# Designing a nanobody against a transposase zinc-finger domain

The target is the transposase IS66 zinc-finger binding domain-containing protein from an unclassified Pseudovibrio, possibly just one domain of it.

Target sequence: MENRPVTLADLKELDAPVRAHCNNCQNADYVSTEGMPEDTIVIYIARKLRCSRCGSKDVTSRPCYQHMVPQHPQETSQR

Starting nanobody (VHH), numbered sequentially along the chain: QVQLQESGGGLVQAGGSLRLSCAASGGISSLYIMGWFRQAPGKEREFVAASRLSDGITYYADSVRGRFTISRDNAKNTVYLEMNSLKPEDTAVYYCAALELPEGTIYYEDDYDFWGQGTQVTVSS

Here is the predicted structure of the unmutated complex.
Amino acid sequence: MENRPVTLADLKELDAPVRAHCNNCQNADYVSTEGMPEDTIVIYIARKLRCSRCGSKDVTSRPCYQHMVPQHPQETSQR
Amino acid sequence: QVQLQESGGGLVQAGGSLRLSCAASGGISSLYIMGWFRQAPGKEREFVAASRLSDGITYYADSVRGRFTISRDNAKNTVYLEMNSLKPEDTAVYYCAALELPEGTIYYEDDYDFWGQGTQVTVSS
């Protein structure tokens, strides 16, 4: 497992998008990374973001791995 | 095409007040957020305040909270920035900006689609 922060270069190789989540109101959205440097750290993208629903800057950003298995396999469809 | 026209800038002594106006034309709607940014010489442009036109919710940068007030007049498609307790560090060109935001988005707060020409605010000590 890599111990360094995930960058946009890493996501480009996986063809994975960035997803943002508002911790105040639970709104979530995909955010464009077009035109950003490839060495951009994905979790720091949230510093540039604001939620339009509640106005909060308490946002996280993370890679979205479509084939990633949750910590409890076989229970994803039950949640 | 949305067009923005700022007015109200000028020279004022520290501790004083100014009121900026930004009139919008060209198809602005309640789906827009309108706000103010500022840029001092040699510095990056920074967010100051914004108002969502649909419901009037307001957002402020920490550096201006409690001193600046943004308000809107939807009948005139105009937002105002009332600046009180001005400090020399508030000296900058102030830009009005607008962005159409569908409900439920998470967006880049500094990436607005439409910008005014700017109005100079100078606060002397």

All structures and outcomes here are computed predictions, with nothing measured in the laboratory.

## 1. Thr105Tyr/Glu109Gln

The double swap Thr105Tyr/Glu109Gln, in the binder's CDR3, is strongly disfavored by the calculation. In the starting design, Thr105 hydrogen-bonds to the target's Asn27 and Ser52, while Glu109 forms salt bridges with the target's Arg50 and Lys57 and pairs its backbone with that of Lys48.

The mutant cannot be placed reliably on the target. Tyrosine may be too bulky for the threonine's position, and glutamine lacks the charge needed for salt bridges, but the two effects cannot be separated. The starting design is retained.

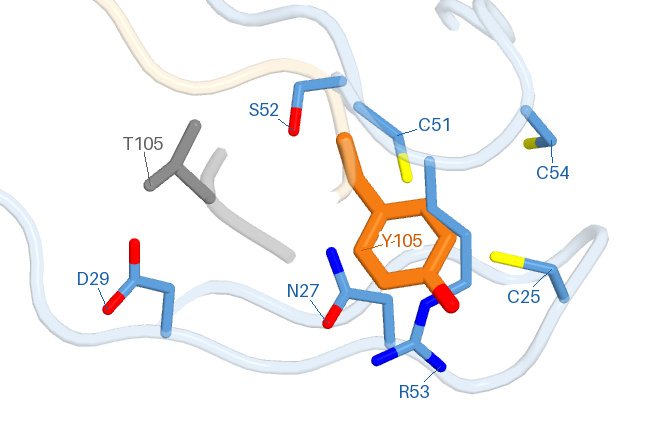
Thr105Tyr laid onto the earlier pose near the target's Asn27, Asp29 and Ser52, with the old side chain gray, the new one orange and target residues blue. These views use one predicted model apiece and draw its polar contacts as dashes; the text goes by what most predictions agree on, which may be fewer bonds.

## 2. Leu99Arg

With Leu99Arg in CDR3, predicted affinity rises. Neither leucine nor arginine makes lasting contact with the target, so the contacts do not explain the gain. The loop is rich in acidic residues, and a positive charge might help it hold a useful shape. This mutant becomes the best design so far, and Arg99 is carried forward.

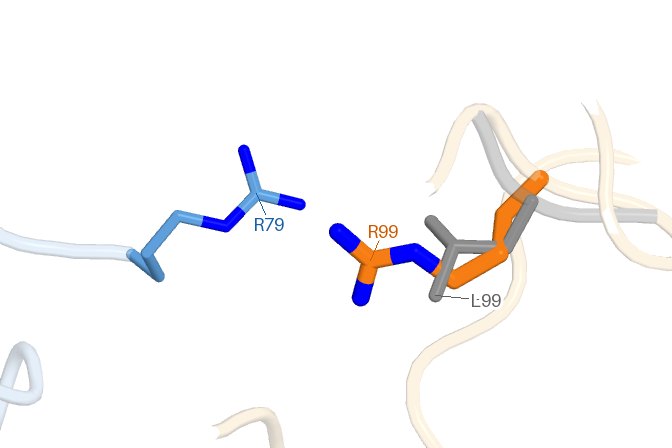
Leu99Arg, shown with the target's Arg79.

## 3. Ile106Phe/Tyr108Leu

When Ile106Phe and Tyr108Leu are made together in CDR3, the modelled interface deteriorates sharply. Ile106 rests against the target's Ala20, His21, Asn27, Ala28, Asp29 and Leu49. Phenylalanine extends this packing to Cys22, Cys51 and Val59 but loses the backbone hydrogen bond to Asp29. Leu108 still meets the target's Met36, Lys48 and Leu49, yet gives up the tyrosine's packing on Val31 and Ile45 and its hydrogen bond to the Ser32 backbone.

Elsewhere in the binder, Thr105 exchanges a bond to the target's Ser52 for one to Asp29, and Gly104 and Ile57 lose their contacts with the target's Asn27 and Cys54, respectively. The larger ring may displace the loop, or the leucine may leave its site underfilled. Neither swap is kept.

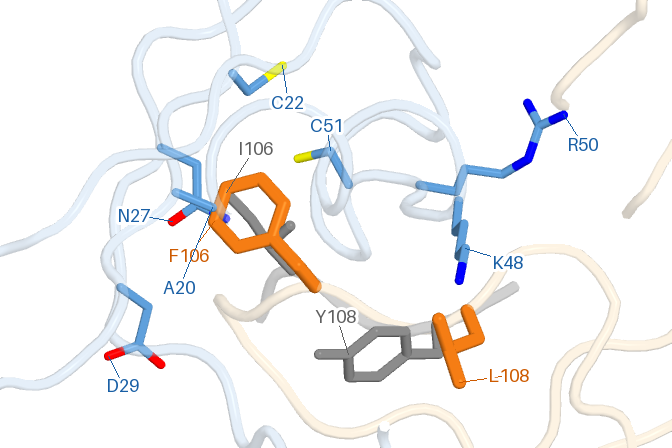
Ile106Phe/Tyr108Leu among the target's Ala20, Cys22, Asn27, Asp29 and Lys48.

## 4. Glu109Tyr

Glu109Tyr is predicted to weaken binding. The tyrosine preserves the backbone pairing with the target's Lys48 and packs against that residue, but the salt bridges to Arg50 and Lys57 disappear. The binder's Ile57 also loses touch with the target's Cys54. A neutral ring seems a poor substitute for a carboxylate between basic side chains, and Glu109 stays.

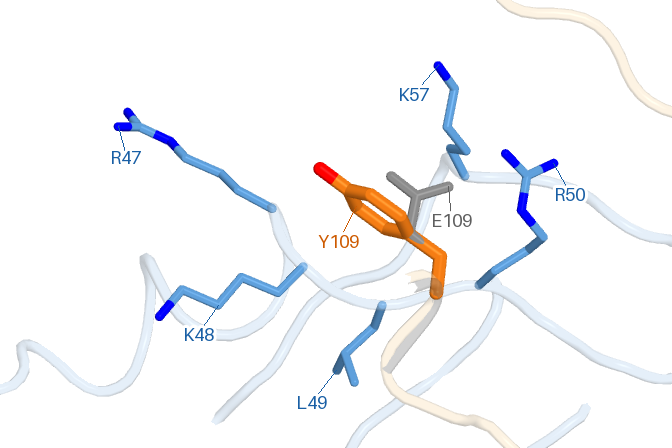
Glu109Tyr beside the target's Lys48, Arg50 and Lys57.

## 5. Arg99Asp

Reversing a CDR3 charge with Arg99Asp gives what is expected to be a much weaker binder. Arg99 has no persistent target contact to lose, yet with aspartate no dependable binding pose emerges. Arginine thus ranks above leucine, and aspartate far below arginine. That pattern fits an indirect effect of charge on the acidic loop, although the contacts cannot confirm it. Arg99 remains.

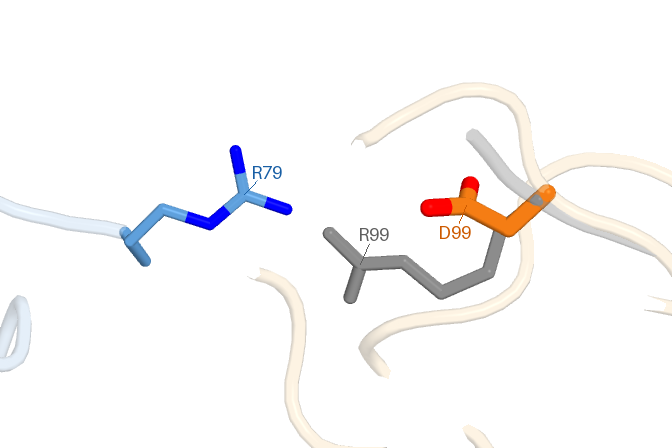
Arg99Asp laid onto the earlier pose, with the target's Arg79.

## 6. Glu100Asp/Pro102Phe

Predicted affinity falls steeply for the CDR3 mutant Glu100Asp/Pro102Phe. Glu100 does not steadily engage the target, whereas the backbone of Pro102 hydrogen-bonds to the target's Ser52. The mutant's placement is too uncertain for its contacts to be read.

Proline restricts backbone rotation, so replacing it could loosen the loop, though shortening the acidic side chain may also contribute. Both swaps are dropped.

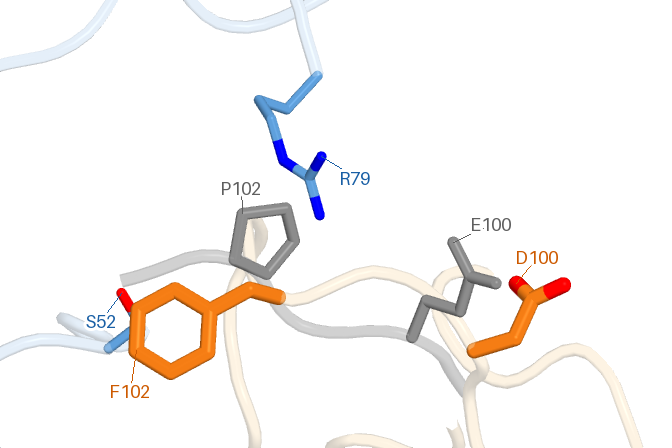
Glu100Asp/Pro102Phe laid onto the earlier pose, with the target's Ser52 and Arg79.

## 7. Gly104Asn

The CDR3 swap Gly104Asn is favored by the calculation. The glycine backbone hydrogen-bonds to the target's Asn27 and Ser52, and asparagine keeps only the bond to Ser52. Its neighbors adjust: the binder's Thr105 trades a bond to the target's Ser52 for one to Asp29, and Ile106 gains packing on the target's Cys22.

Asparagine is less flexible than glycine but tolerates many of the same turn shapes, so it may settle the loop into a better fit. Asn104 joins Arg99 in the best design so far.

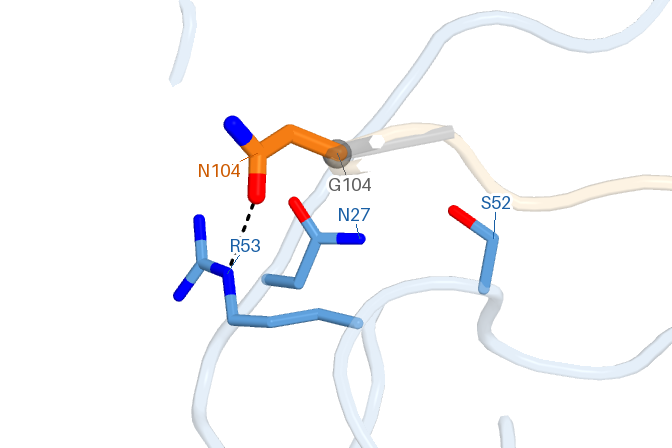
Gly104Asn near the target's Asn27, Ser52 and Arg53.

## 8. Ile57Phe/Glu103Gln

The modelled interface improves with Ile57Phe in CDR2 and Glu103Gln in CDR3. Phenylalanine packs on the target's Cys54, as isoleucine did. Glutamine likewise preserves the glutamate's backbone hydrogen bonds to the target's Ser52 and Arg53. The new contact is made by the binder's Tyr59, which now leans on the target's Ser52.

A broader ring might cover the target's loop better, or removing a negative charge might ease repulsion within CDR3. Neither swap can be credited separately, and both enter the best design so far.

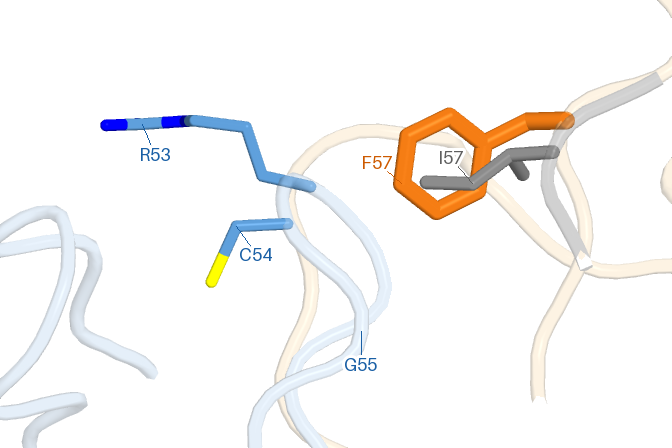
Ile57Phe beside the target's Arg53, Cys54 and Gly55.

## 9. Thr105Ser

The Thr105Ser mutant is expected to be a weaker binder. Serine retains the backbone bonds to the target's Asn27 and Ser52, but its hydroxyl bonds to Ser52 where the threonine's reached Asp29. The backbone of the binder's Ile106 picks up a bond to Asp29 instead.

The two side chains differ by only a methyl group. Threonine's branching probably helps orient the hydroxyl and favors an extended backbone, which suits this stretch of CDR3. Thr105 is kept.

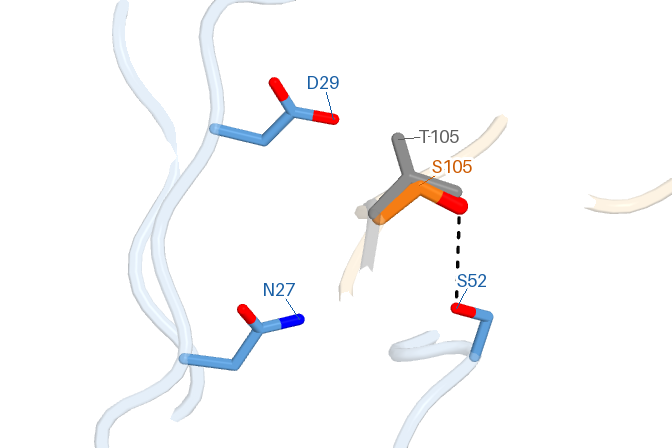
Thr105Ser with the target's Asn27, Asp29 and Ser52.

## 10. Arg52Phe

Arg52Phe, in the binder's CDR2, is predicted to weaken binding greatly. The arginine hydrogen-bonds to the backbone of the target's Ser52, and the mutant has no credible docked arrangement. Arginine is a long hydrogen-bond donor, well suited to reaching an exposed backbone carbonyl. Phenylalanine cannot do this, which plausibly accounts for the loss. The best design so far is unchanged.

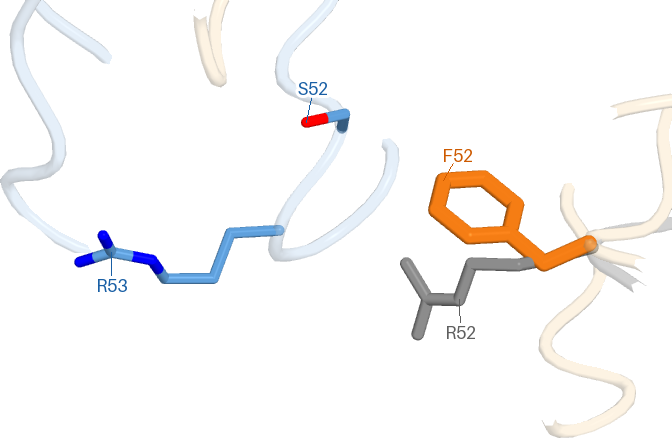
Arg52Phe near the target's Ser52 and Arg53.

## 11. Pro102Arg

With Pro102Arg in CDR3, predicted affinity drops substantially. The proline's backbone bond to the target's Ser52 gives way to a glancing contact, and a new backbone bond from the binder's Ile106 to the target's Asp29 does not compensate.

Here the proline is replaced alone, so the loss belongs to this position. The result, consistent with the earlier mutant containing Phe102, suggests that the rigid ring helps present the backbone to the target. Pro102 stays.

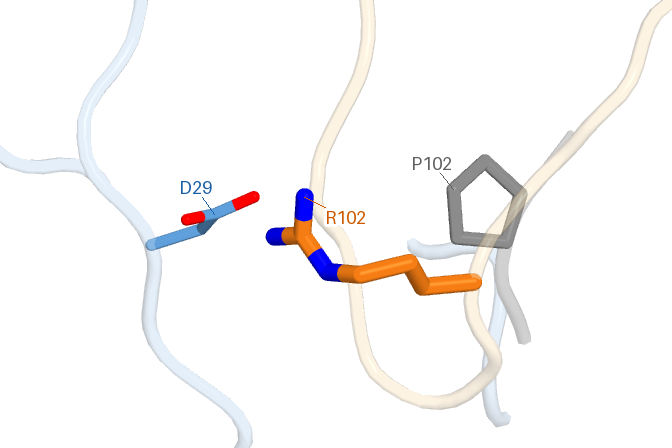
Pro102Arg, shown with the target's Asp29.

## 12. Tyr108Asn

The calculation heavily disfavors Tyr108Asn. Tyr108 lies across the target's Val31, Ser32, Met36, Ile45, Lys48 and Leu49, and hydrogen-bonds to the Ser32 backbone. With asparagine, the model finds no trustworthy pose.

This patch is largely nonpolar, and a short amide probably can neither cover it nor reach the tyrosine's hydrogen-bond partner. The swap is discarded.

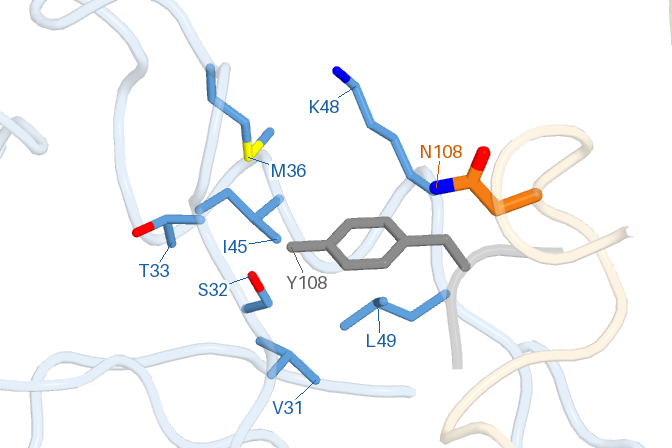
Tyr108Asn laid onto the earlier pose, facing the target's Val31, Ser32, Met36, Ile45 and Leu49.

## 13. Glu109Arg

Glu109Arg yields a mutant expected to bind far more weakly. It puts a positive charge where glutamate formed salt bridges with the target's Arg50 and Lys57, and the complex is no longer modelled with confidence. Repulsion is the likely reason: neutral tyrosine merely forfeits the attraction, whereas arginine opposes the target's charge and fares worse. Glu109 is retained.

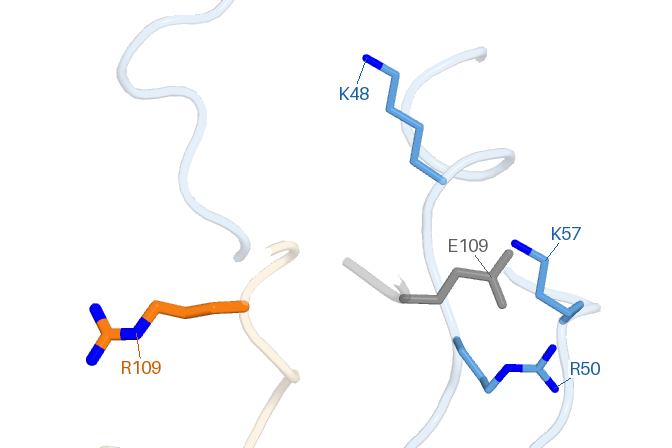
Glu109Arg laid onto the earlier pose, beside the target's Lys48, Arg50 and Lys57.

## 14. Phe57Pro/Glu109Pro

The modelled interface deteriorates severely with Phe57Pro in CDR2 and Glu109Pro in CDR3. Beforehand, Phe57 packs on the target's Cys54, and Glu109 supplies both salt bridges and backbone pairing with the target's Lys48. Afterward, the binder's position is unresolved.

Proline has no charge and no backbone NH, so at position 109 it could disrupt both kinds of interaction. It might also distort CDR2, and the share due to each swap is unknown. Neither is carried forward.

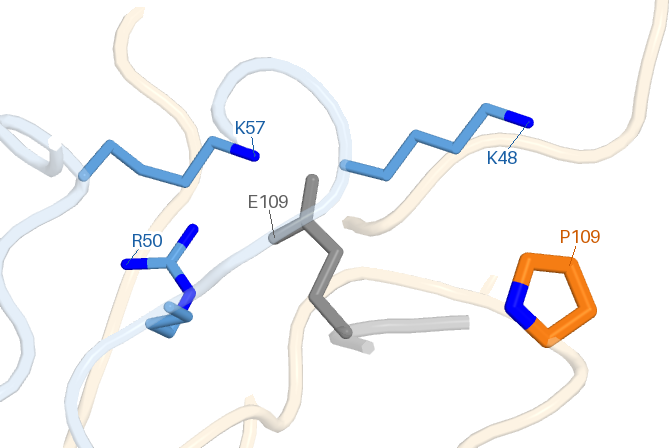
Glu109Pro laid onto the earlier pose, with the target's Lys48, Arg50 and Lys57.

## 15. Leu101Ile/Gln103Glu

The CDR3 pair Leu101Ile/Gln103Glu is predicted to weaken binding markedly. Leu101 packs on the target's Ser52, and the Gln103 backbone bonds to Ser52 and Arg53, but their replacements only brush Ser52. The binder's Tyr59 also leaves that serine, and Ile106 loses packing on the target's Asn27 and Asp29, although the binder's Arg52 gains a bond to the backbone of the target's Arg53.

Glu103 made the same backbone bonds as glutamine in earlier designs, which casts some suspicion on isoleucine, whose branch point lies closer to the backbone. Neither swap is isolated, however, and both are rejected.

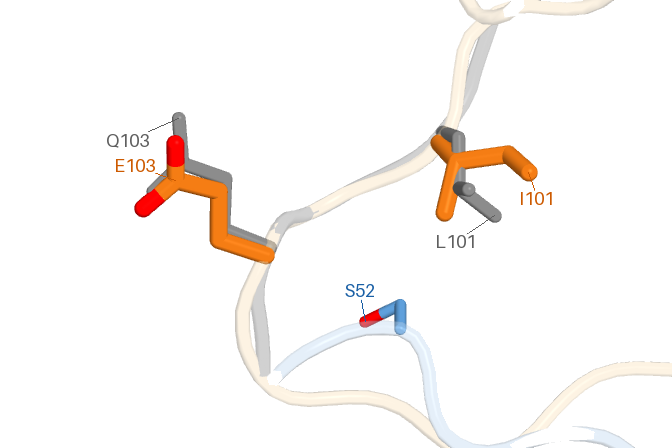
Leu101Ile/Gln103Glu around the target's Ser52.

## 16. Tyr59Gly/Thr105Gly

Predicted affinity is much lower with Tyr59Gly in CDR2 and Thr105Gly in CDR3. Tyr59 packs on the target's Arg50, Ser52 and Gly55 and bonds to the Ser52 backbone, whereas glycine just grazes Arg50. Gly105 keeps the threonine's backbone bonds but has no hydroxyl for the target's Asp29.

Nearby, the binder's Asn104 loses its bond to the target's Ser52, and Ile106 its packing on Asn27. New contacts, from Phe57 to the target's Gly55 and from the Ile106 backbone to Asp29, do not offset the losses. Removing both side chains probably costs surface coverage and loop rigidity, so Tyr59 and Thr105 remain.

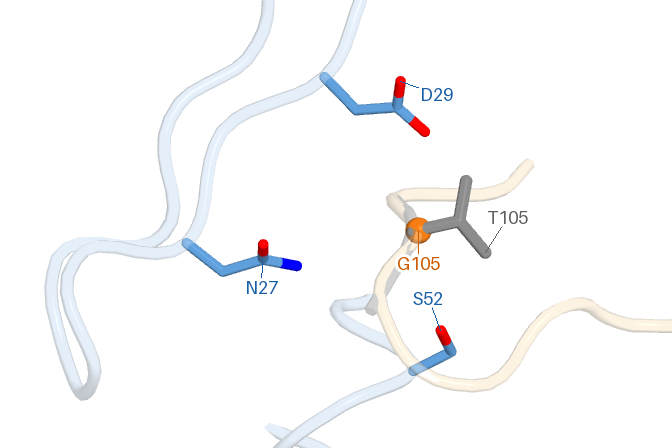
Thr105Gly with the target's Asn27, Asp29 and Ser52.

## 17. Tyr108Thr

Tyr108Thr is disfavored by the calculation. Threonine only skims the target's Met36, Lys48 and Leu49, abandoning Val31, Ser32 and Ile45. The binder's Ile106 gains packing on the target's Val59, but this does not recover the loss.

The penalty is milder than with asparagine, perhaps because threonine offers a methyl group and suits an extended backbone. Both results suggest that this patch needs the tyrosine's reach, and Tyr108 is kept.

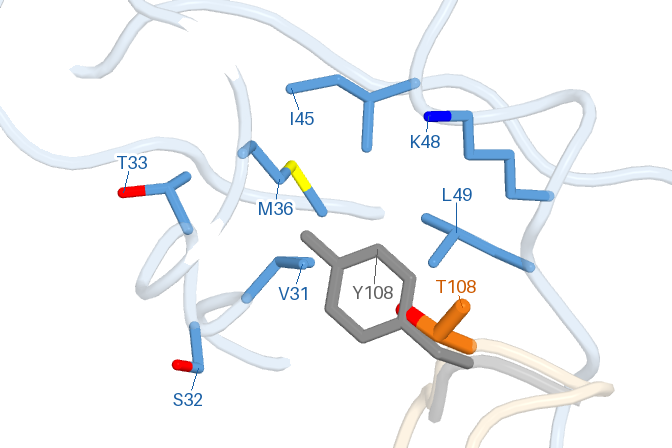
Tyr108Thr facing the target's Val31, Ser32, Met36, Ile45, Lys48 and Leu49.

## What the predictions favor

The overall best design is mutant 8, which carries Ile57Phe/Leu99Arg/Glu103Gln/Gly104Asn. It has a confidently modelled interface and is expected to be a much stronger binder than the starting nanobody.

Final sequence: QVQLQESGGGLVQAGGSLRLSCAASGGISSLYIMGWFRQAPGKEREFVAASRLSDGFTYYADSVRGRFTISRDNAKNTVYLEMNSLKPEDTAVYYCAARELPQNTIYYEDDYDFWGQGTQVTVSS

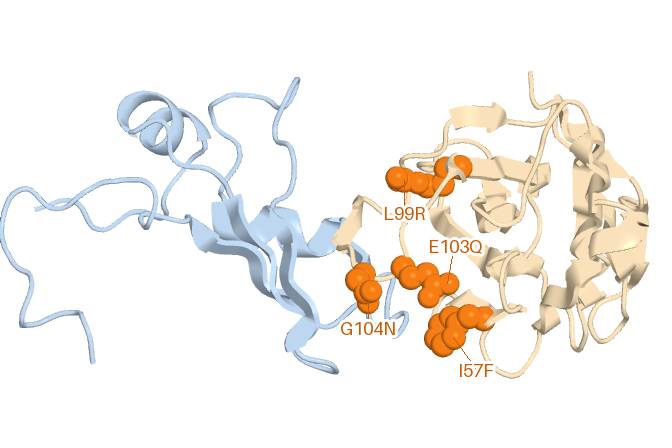
The final complex, with the target pale blue, the binder pale orange and the side chains that differ from the start as orange spheres.

CDR3 carries most of the modelled interface. The backbones of binder residues Tyr107 and Glu109 pair with the target's Arg50 and Lys48, and the side chains along this stretch each meet a distinct surface. The predictions favor a negative charge at position 109 for the target's Arg50 and Lys57, and a large aromatic with a hydroxyl at 108 for the patch around Val31, Met36 and Ile45. They prefer threonine at 105, near the target's Asn27 and Asp29. Isoleucine at 106 fits the surface around the target's Ala20 and Leu49, though it was never changed alone.

The target's loop from Ser52 to Gly55 is the other focus. CDR3 meets it with Leu101, a rigid Pro102, Gln103 and Asn104, which in the final model also bonds to the target's Arg53. CDR2 adds the hydrogen-bond donor Arg52 and the rings of Phe57 and Tyr59, while framework Phe47 rests on the target's Arg50. Arginine is also favored at binder position 99, despite having no steady contact.

The predictions argue against removing or reversing the charge at 109, shrinking 108 or 105, replacing Pro102, exchanging Arg52 for a nonpolar ring, or placing aspartate at 99. They favor keeping these anchors and refining the positions around them.